Shaping a nanobody to the strand surface of a LytTR domain

A binder for this site has to cover hydrophobic side chains while satisfying the charged and polar groups that lie among them. The target is a LytTR family DNA-binding domain-containing protein from Prevotellaceae, and the surface in question is built mostly of strands, with loops supplying the rest. All structures and effects on binding described here come from computational prediction, and none has been measured in a laboratory.

The target sequence is: MKQDELLDFGEDSRQSPYVARDGFFVKTDEKWEKVRYDEILWVRAFENGSVMFLTDERSLMVNHRLWRIEEMLQEHKNFVRINRSEIVNLDAVDGFEGNCYYIGKNPLYATGDYRQRMEGVFVKAKQQ

The starting nanobody is: QWQLVESGGGLVQAGGSLRLSCTASGFTFSYQIMGWYRQTAGNEREWVAFIEILGSTRYADSVKGRFTISRDNAKNTVYLQMNSLKPEDTAVYYCATSVTTPNEDIRYWGQGTPVTVSS

Residues are numbered sequentially along each chain, without an antibody numbering scheme. At the outset, the binder's CDR2 lies across target Trp42, Phe46, Val51, Phe53 and Met61. CDR1 reaches target Arg44 and Pro107, while CDR3 meets target Asn83, Ser85, Asn99 and Tyr109. Each candidate is made from, and compared with, the best design so far, called the reference.

The first candidate is I33V/R58L. Binder Ile33, in CDR1, rests against target Arg44 and Phe46. Binder Arg58, in CDR2, forms a salt bridge with target Asp29 and hydrogen bonds to Asn63 and the Met61 backbone. This variant is predicted to bind less strongly, and it is set aside. No reliable pose emerges, so lost packing and lost polar bonds are both only possible causes.

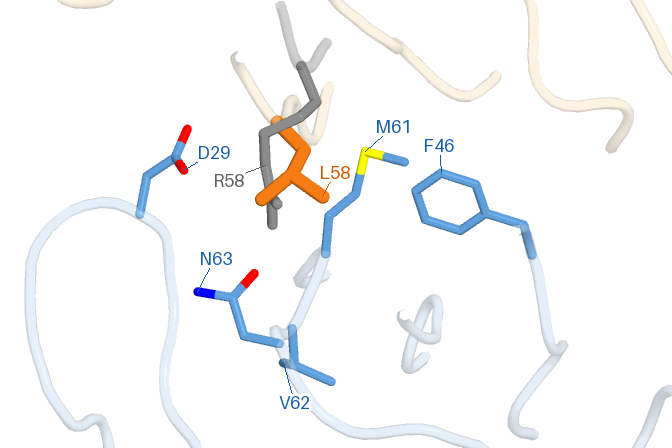
R58L near target Asp29, Met61 and Asn63, with the old side chain in gray, the new one in orange and target residues in blue. Here and below, any dashes link polar atoms that lie close in one sampled model; some don't hold up in repeat predictions, and the text doesn't count them.

F50Y/I53F enlarges two CDR2 side chains: Phe50, which lies on target Phe46, and Ile53, which lies on target Trp42 and Phe53. In the prediction, this mutant looks like a large step backward. Its placement is uncertain, but the aromatic patch may lack room for an added hydroxyl or ring.

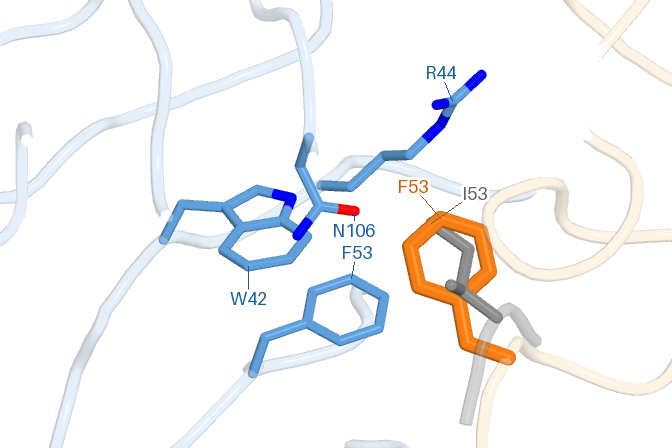
I53F beside target Trp42, Arg44 and Phe53.

I53L/S56R moves the branch point of the same isoleucine and replaces CDR2 Ser56, which hydrogen bonds to target Ser59. If these changes are introduced, the predicted verdict for binding is impairment. The complex cannot be modelled with confidence. Arginine may be too long to reproduce the serine's bond, although the leucine could also be responsible.

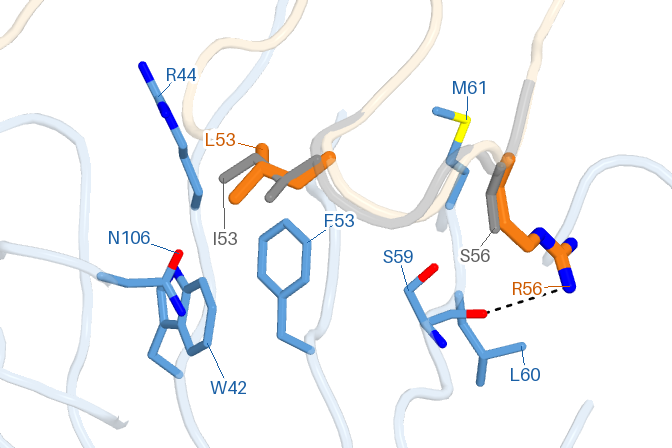
I53L/S56R with target Trp42, Phe53, Ser59 and Met61.

L54F/T100Q alters CDR2 Leu54, which contacts target Phe53, Glu57 and Arg58, and CDR3 Thr100, which contacts target Asn83. In a word, the computed result is better, and this candidate becomes the reference. Binder Phe54 keeps the leucine's partners, Gln100 only grazes target Arg44 and Tyr109, and framework Tyr37 loses its packing against target Glu47. A broad ring plausibly covers the patch more fully, but its contribution cannot be separated from the glutamine's.

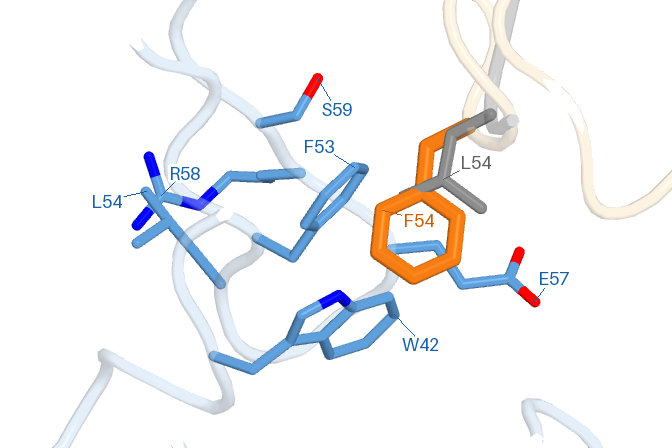
L54F among target Trp42, Phe53, Glu57 and Arg58.

In T57R/P102M, the outgoing CDR2 threonine merely brushes target Met61, whereas the CDR3 proline sits on target Tyr109 and bonds through its backbone to Asn99. The variant is expected to bind less strongly than the reference. Binder Arg57 finds no stable partner, and Met102 keeps the tyrosine contact without the hydrogen bond. Proline's rigidity may be what holds the backbone in position for that bond.

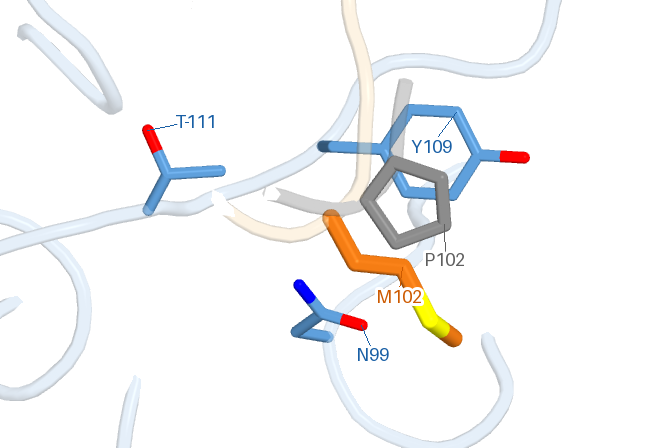
P102M with target Asn99, Tyr109 and Thr111.

F54I/T101F removes the binder ring lying on target Phe53, Glu57 and Arg58, and adds one at CDR3 Thr101, which has only glancing contact with target Tyr109 and Thr111. As modelled, the mutant looks like a severe setback, and it yields no dependable pose. A β-branched isoleucine may fit poorly where leucine and phenylalanine are accepted, or the new ring may crowd CDR3.

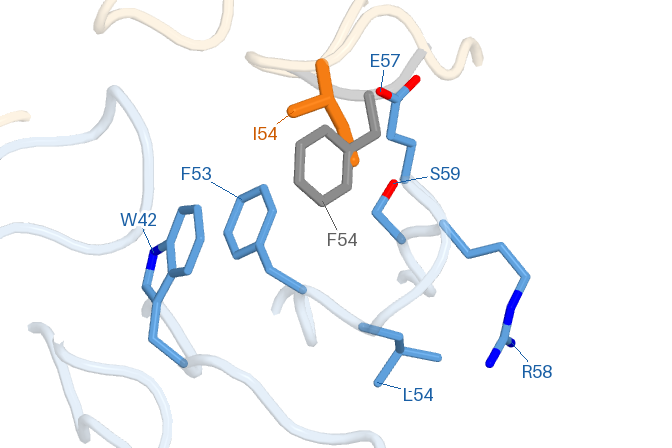
F54I beside target Phe53, Glu57 and Arg58.

S56T/R58K makes two conservative changes in CDR2, at the serine bonded to target Ser59 and the arginine that engages target Asp29, Met61 and Asn63. With both introduced, the expected verdict is essentially no change, and the reference stays. Binder Thr56 preserves the hydrogen bond, but Lys58 retains only the Met61 contact, and framework Lys64 also loses its salt bridge to target Asp29. These particular salt bridges therefore seem dispensable, at least while the binder keeps its positive charge there.

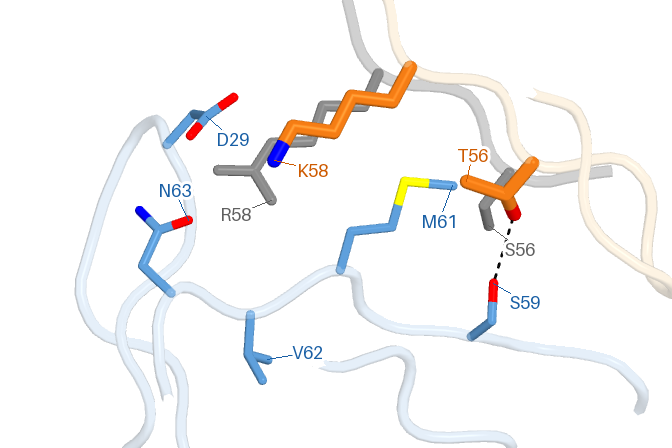
S56T/R58K with target Asp29, Ser59, Met61 and Asn63.

R58L/T101V makes the same arginine nonpolar and removes the hydroxyl of binder Thr101, near target Tyr109 and Thr111. Put briefly, the prediction is far worse. Binder Leu58 touches only target Met61, as the lysine does, and Val101 has no lasting contact. Neighbouring Pro102, however, loses both target Asn99 and Tyr109. The cost may come from the missing charge, the disturbed CDR3, or both.

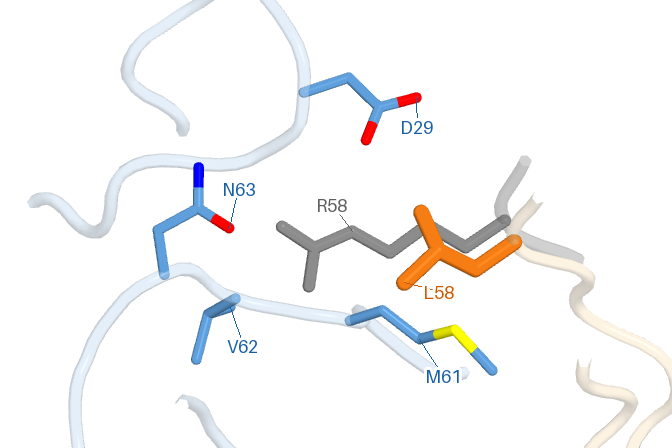
R58L with target Asp29, Met61, Val62 and Asn63.

Y31F/E52D takes the hydroxyl from CDR1 Tyr31, which leans on target Lys105 and Pro107. It also shortens CDR2 Glu52, which contacts target Val51 and Met61 and hydrogen bonds to Ser59. This variant is predicted to bind more strongly, and both changes are carried forward. The new residues keep these contacts, and binder Asp52 also meets target Phe53. The shorter acid may sit more snugly against the strands, although the gain could equally involve Phe31.

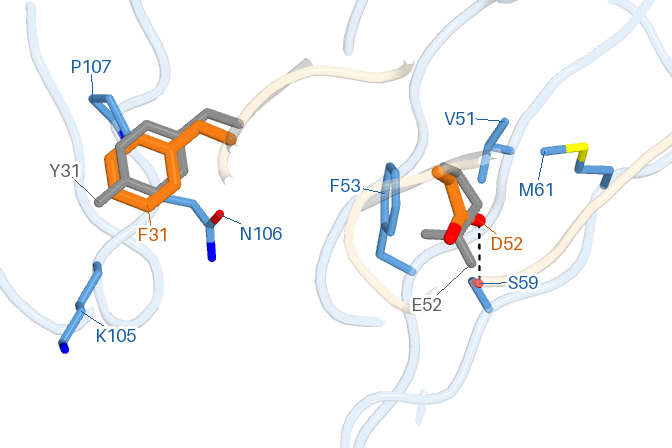
Y31F/E52D with target Val51, Phe53, Ser59, Met61, Lys105 and Pro107.

I33Y/Q100N enlarges binder Ile33, now against target Phe46 and Val51, and shortens binder Gln100, which in this reference hydrogen bonds to target Arg44. The mutant looks like a major loss in the prediction. With no trustworthy structure to inspect, one can only suggest that tyrosine overfills the space or that asparagine falls short of a partner.

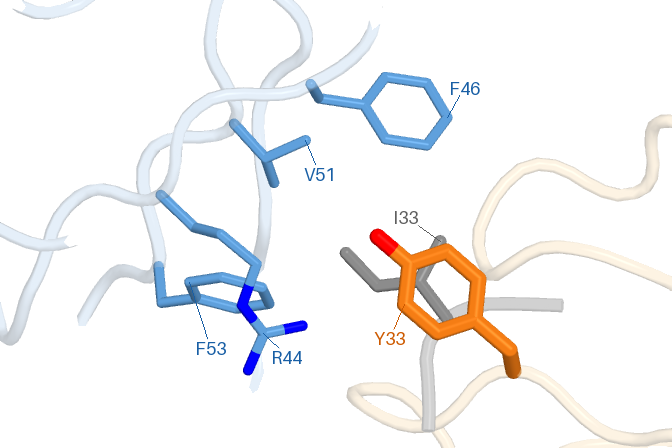
I33Y among target Arg44, Phe46, Val51 and Phe53.

Q100V/N103G replaces the same glutamine together with CDR3 Asn103, which scarcely reaches target Thr111. If the pair is introduced, the computed verdict is marked impairment. Binder Val100 makes only faint contacts around target Arg44 and Asn83, Gly103 stays marginal, and Pro102 loses its backbone bond to target Asn99. The valine side chain cannot hydrogen bond, and glycine may loosen the loop.

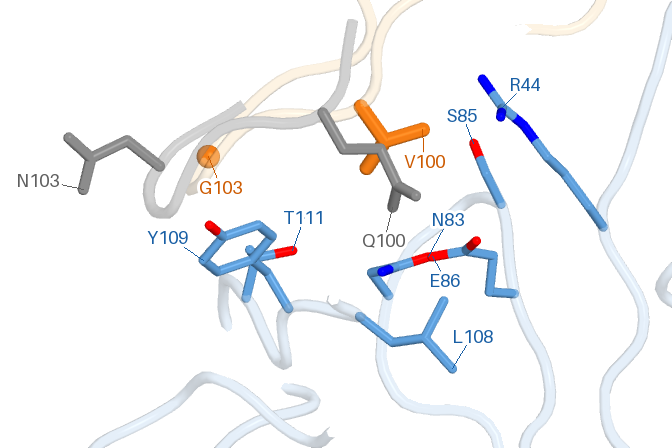
Q100V/N103G with target Arg44, Asn83, Tyr109 and Thr111.

I53P/D105E changes the CDR2 isoleucine on target Trp42 and Phe53 and lengthens CDR3 Asp105, which hydrogen bonds to target Ser85. The one-word summary of the prediction is better, and the candidate becomes the reference. Binder Glu105 keeps that bond and adds a salt bridge to target Arg44, presumably through its extra reach. Binder Pro53 stays on target Phe53, while binder Phe54 takes over the Trp42 contact. In CDR1, Phe31 gains target Asn106 and Ile33 gains target Arg44, although binder Arg58 loses its salt bridge to target Asp29. Both the new ion pair and the repacking may contribute.

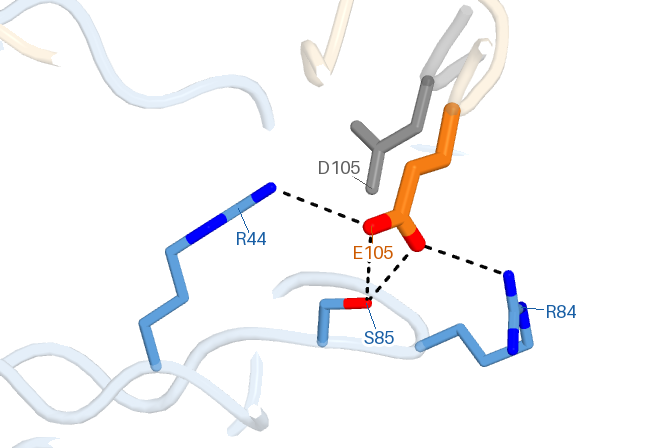
D105E with target Arg44, Arg84 and Ser85.

Q100I/E105D replaces binder Gln100, now resting on target Asn83, and shortens the glutamate that links target Arg44 and Ser85. The variant's predicted binding is weaker. Binder Ile100 lies against target Arg44 and Glu86, and Asp105 holds Ser85 without the salt bridge. Elsewhere, binder Ile33 leaves target Arg44, and binder Arg58 trades its bond to the Met61 backbone for the Asp29 salt bridge. The result is consistent with a benefit from the longer acid, though a nonpolar residue between charges may also be costly.

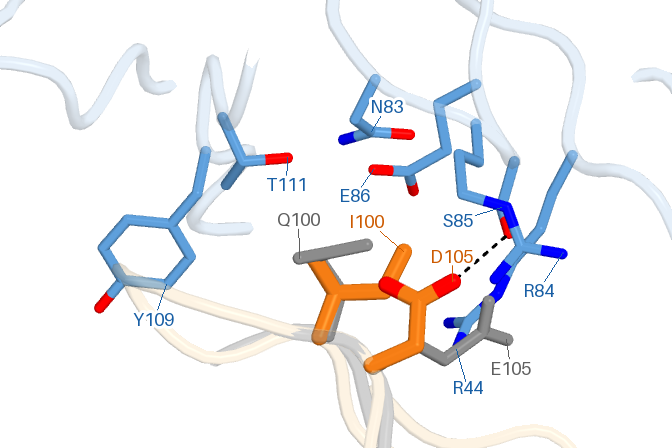
Q100I/E105D with target Arg44, Asn83, Ser85 and Glu86.

D52T/P102L alters the CDR2 aspartate that contacts target Val51, Phe53, Ser59 and Met61, and the CDR3 proline on target Asn99 and Tyr109. In the model, this mutant looks like a step backward. Binder Thr52 keeps only Ser59 and Met61, and Ile33 again loses target Arg44. Binder Leu102 touches both of the proline's partners, but its backbone bonds to target Arg115 instead of Asn99. Thinner CDR2 packing or a repositioned CDR3 could explain the decline.

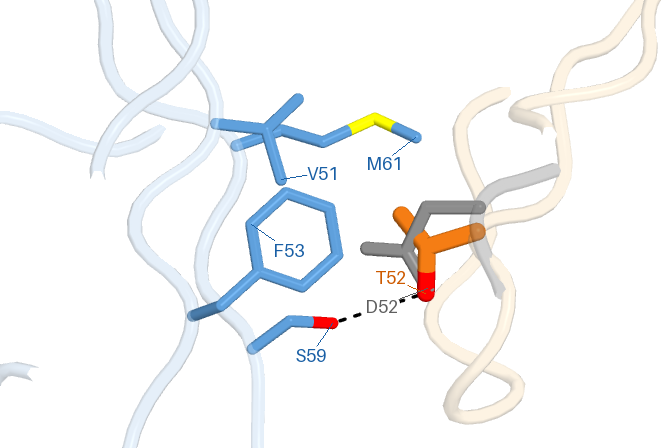
D52T with target Val51, Phe53, Ser59 and Met61.

F50S/R58E removes the CDR2 ring that covers target Phe46, Glu47 and Met61, and reverses the charge of the binder arginine beside target Asp29, Met61 and Asn63. In short, predicted binding is much worse. Neither new residue holds a contact, the pose shifts, binder Asp52 leaves target Val51 and Met61, and binder Ser56 loses its bond to the backbone of target Ser59. Lost hydrophobic burial and repulsion from Asp29 are both plausible causes.

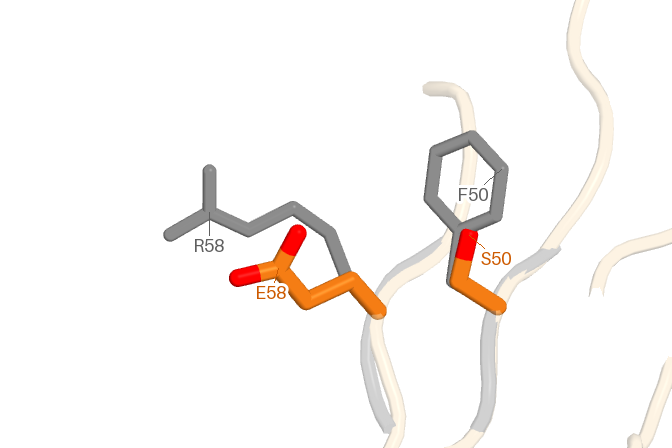
F50S/R58E, with the old binder laid onto the new pose and no target residue near enough to be drawn.

The best design overall is thus the reference established by I53P/D105E. It carries Y31F/E52D/I53P/L54F/T100Q/D105E, has a confidently modelled interface, and is predicted to bind far better than the starting nanobody.

Its sequence is: QWQLVESGGGLVQAGGSLRLSCTASGFTFSFQIMGWYRQTAGNEREWVAFIDPFGSTRYADSVKGRFTISRDNAKNTVYLQMNSLKPEDTAVYYCATSVQTPNEEIRYWGQGTPVTVSS

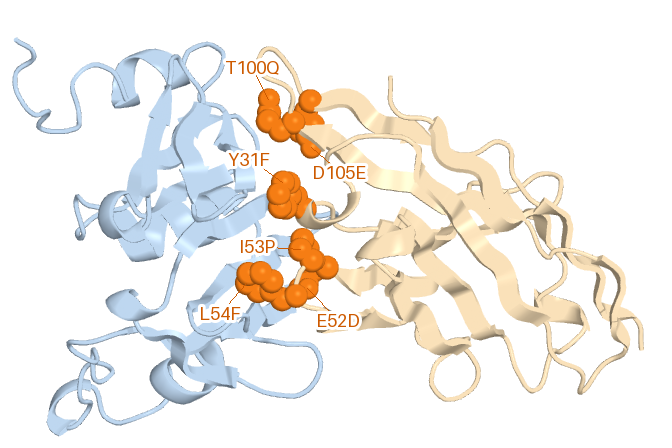
The final complex, with the target in pale blue, the binder in pale orange and side chains that differ from the start as orange spheres.

Because the changes always come in pairs, preferences at single positions remain inferences. The predictions favor a closely fitted CDR2 on the target's hydrophobic strands: phenylalanines at binder positions 50 and 54, a short acid at 52, a compact proline at 53, and a small hydroxyl side chain at 56 for target Ser59. At binder position 58 they favor a positive charge, even without a salt bridge to target Asp29. In CDR1, the favored residues are phenylalanine at 31, against target Pro107, and isoleucine at 33, against target Phe46.

In CDR3, the predictions favor glutamine at 100, proline at 102 with its backbone bonded to target Asn99, and an acid at 105 long enough to reach target Arg44. Binder Tyr37 and Arg107 both engage target Glu47, but their importance is untested. The changes to avoid, on this computed evidence, are resizing binder Ile33 or Phe50, adding substantial bulk at 53 or 56, making 58 nonpolar or acidic, and placing new hydrophobic side chains at 100 to 102.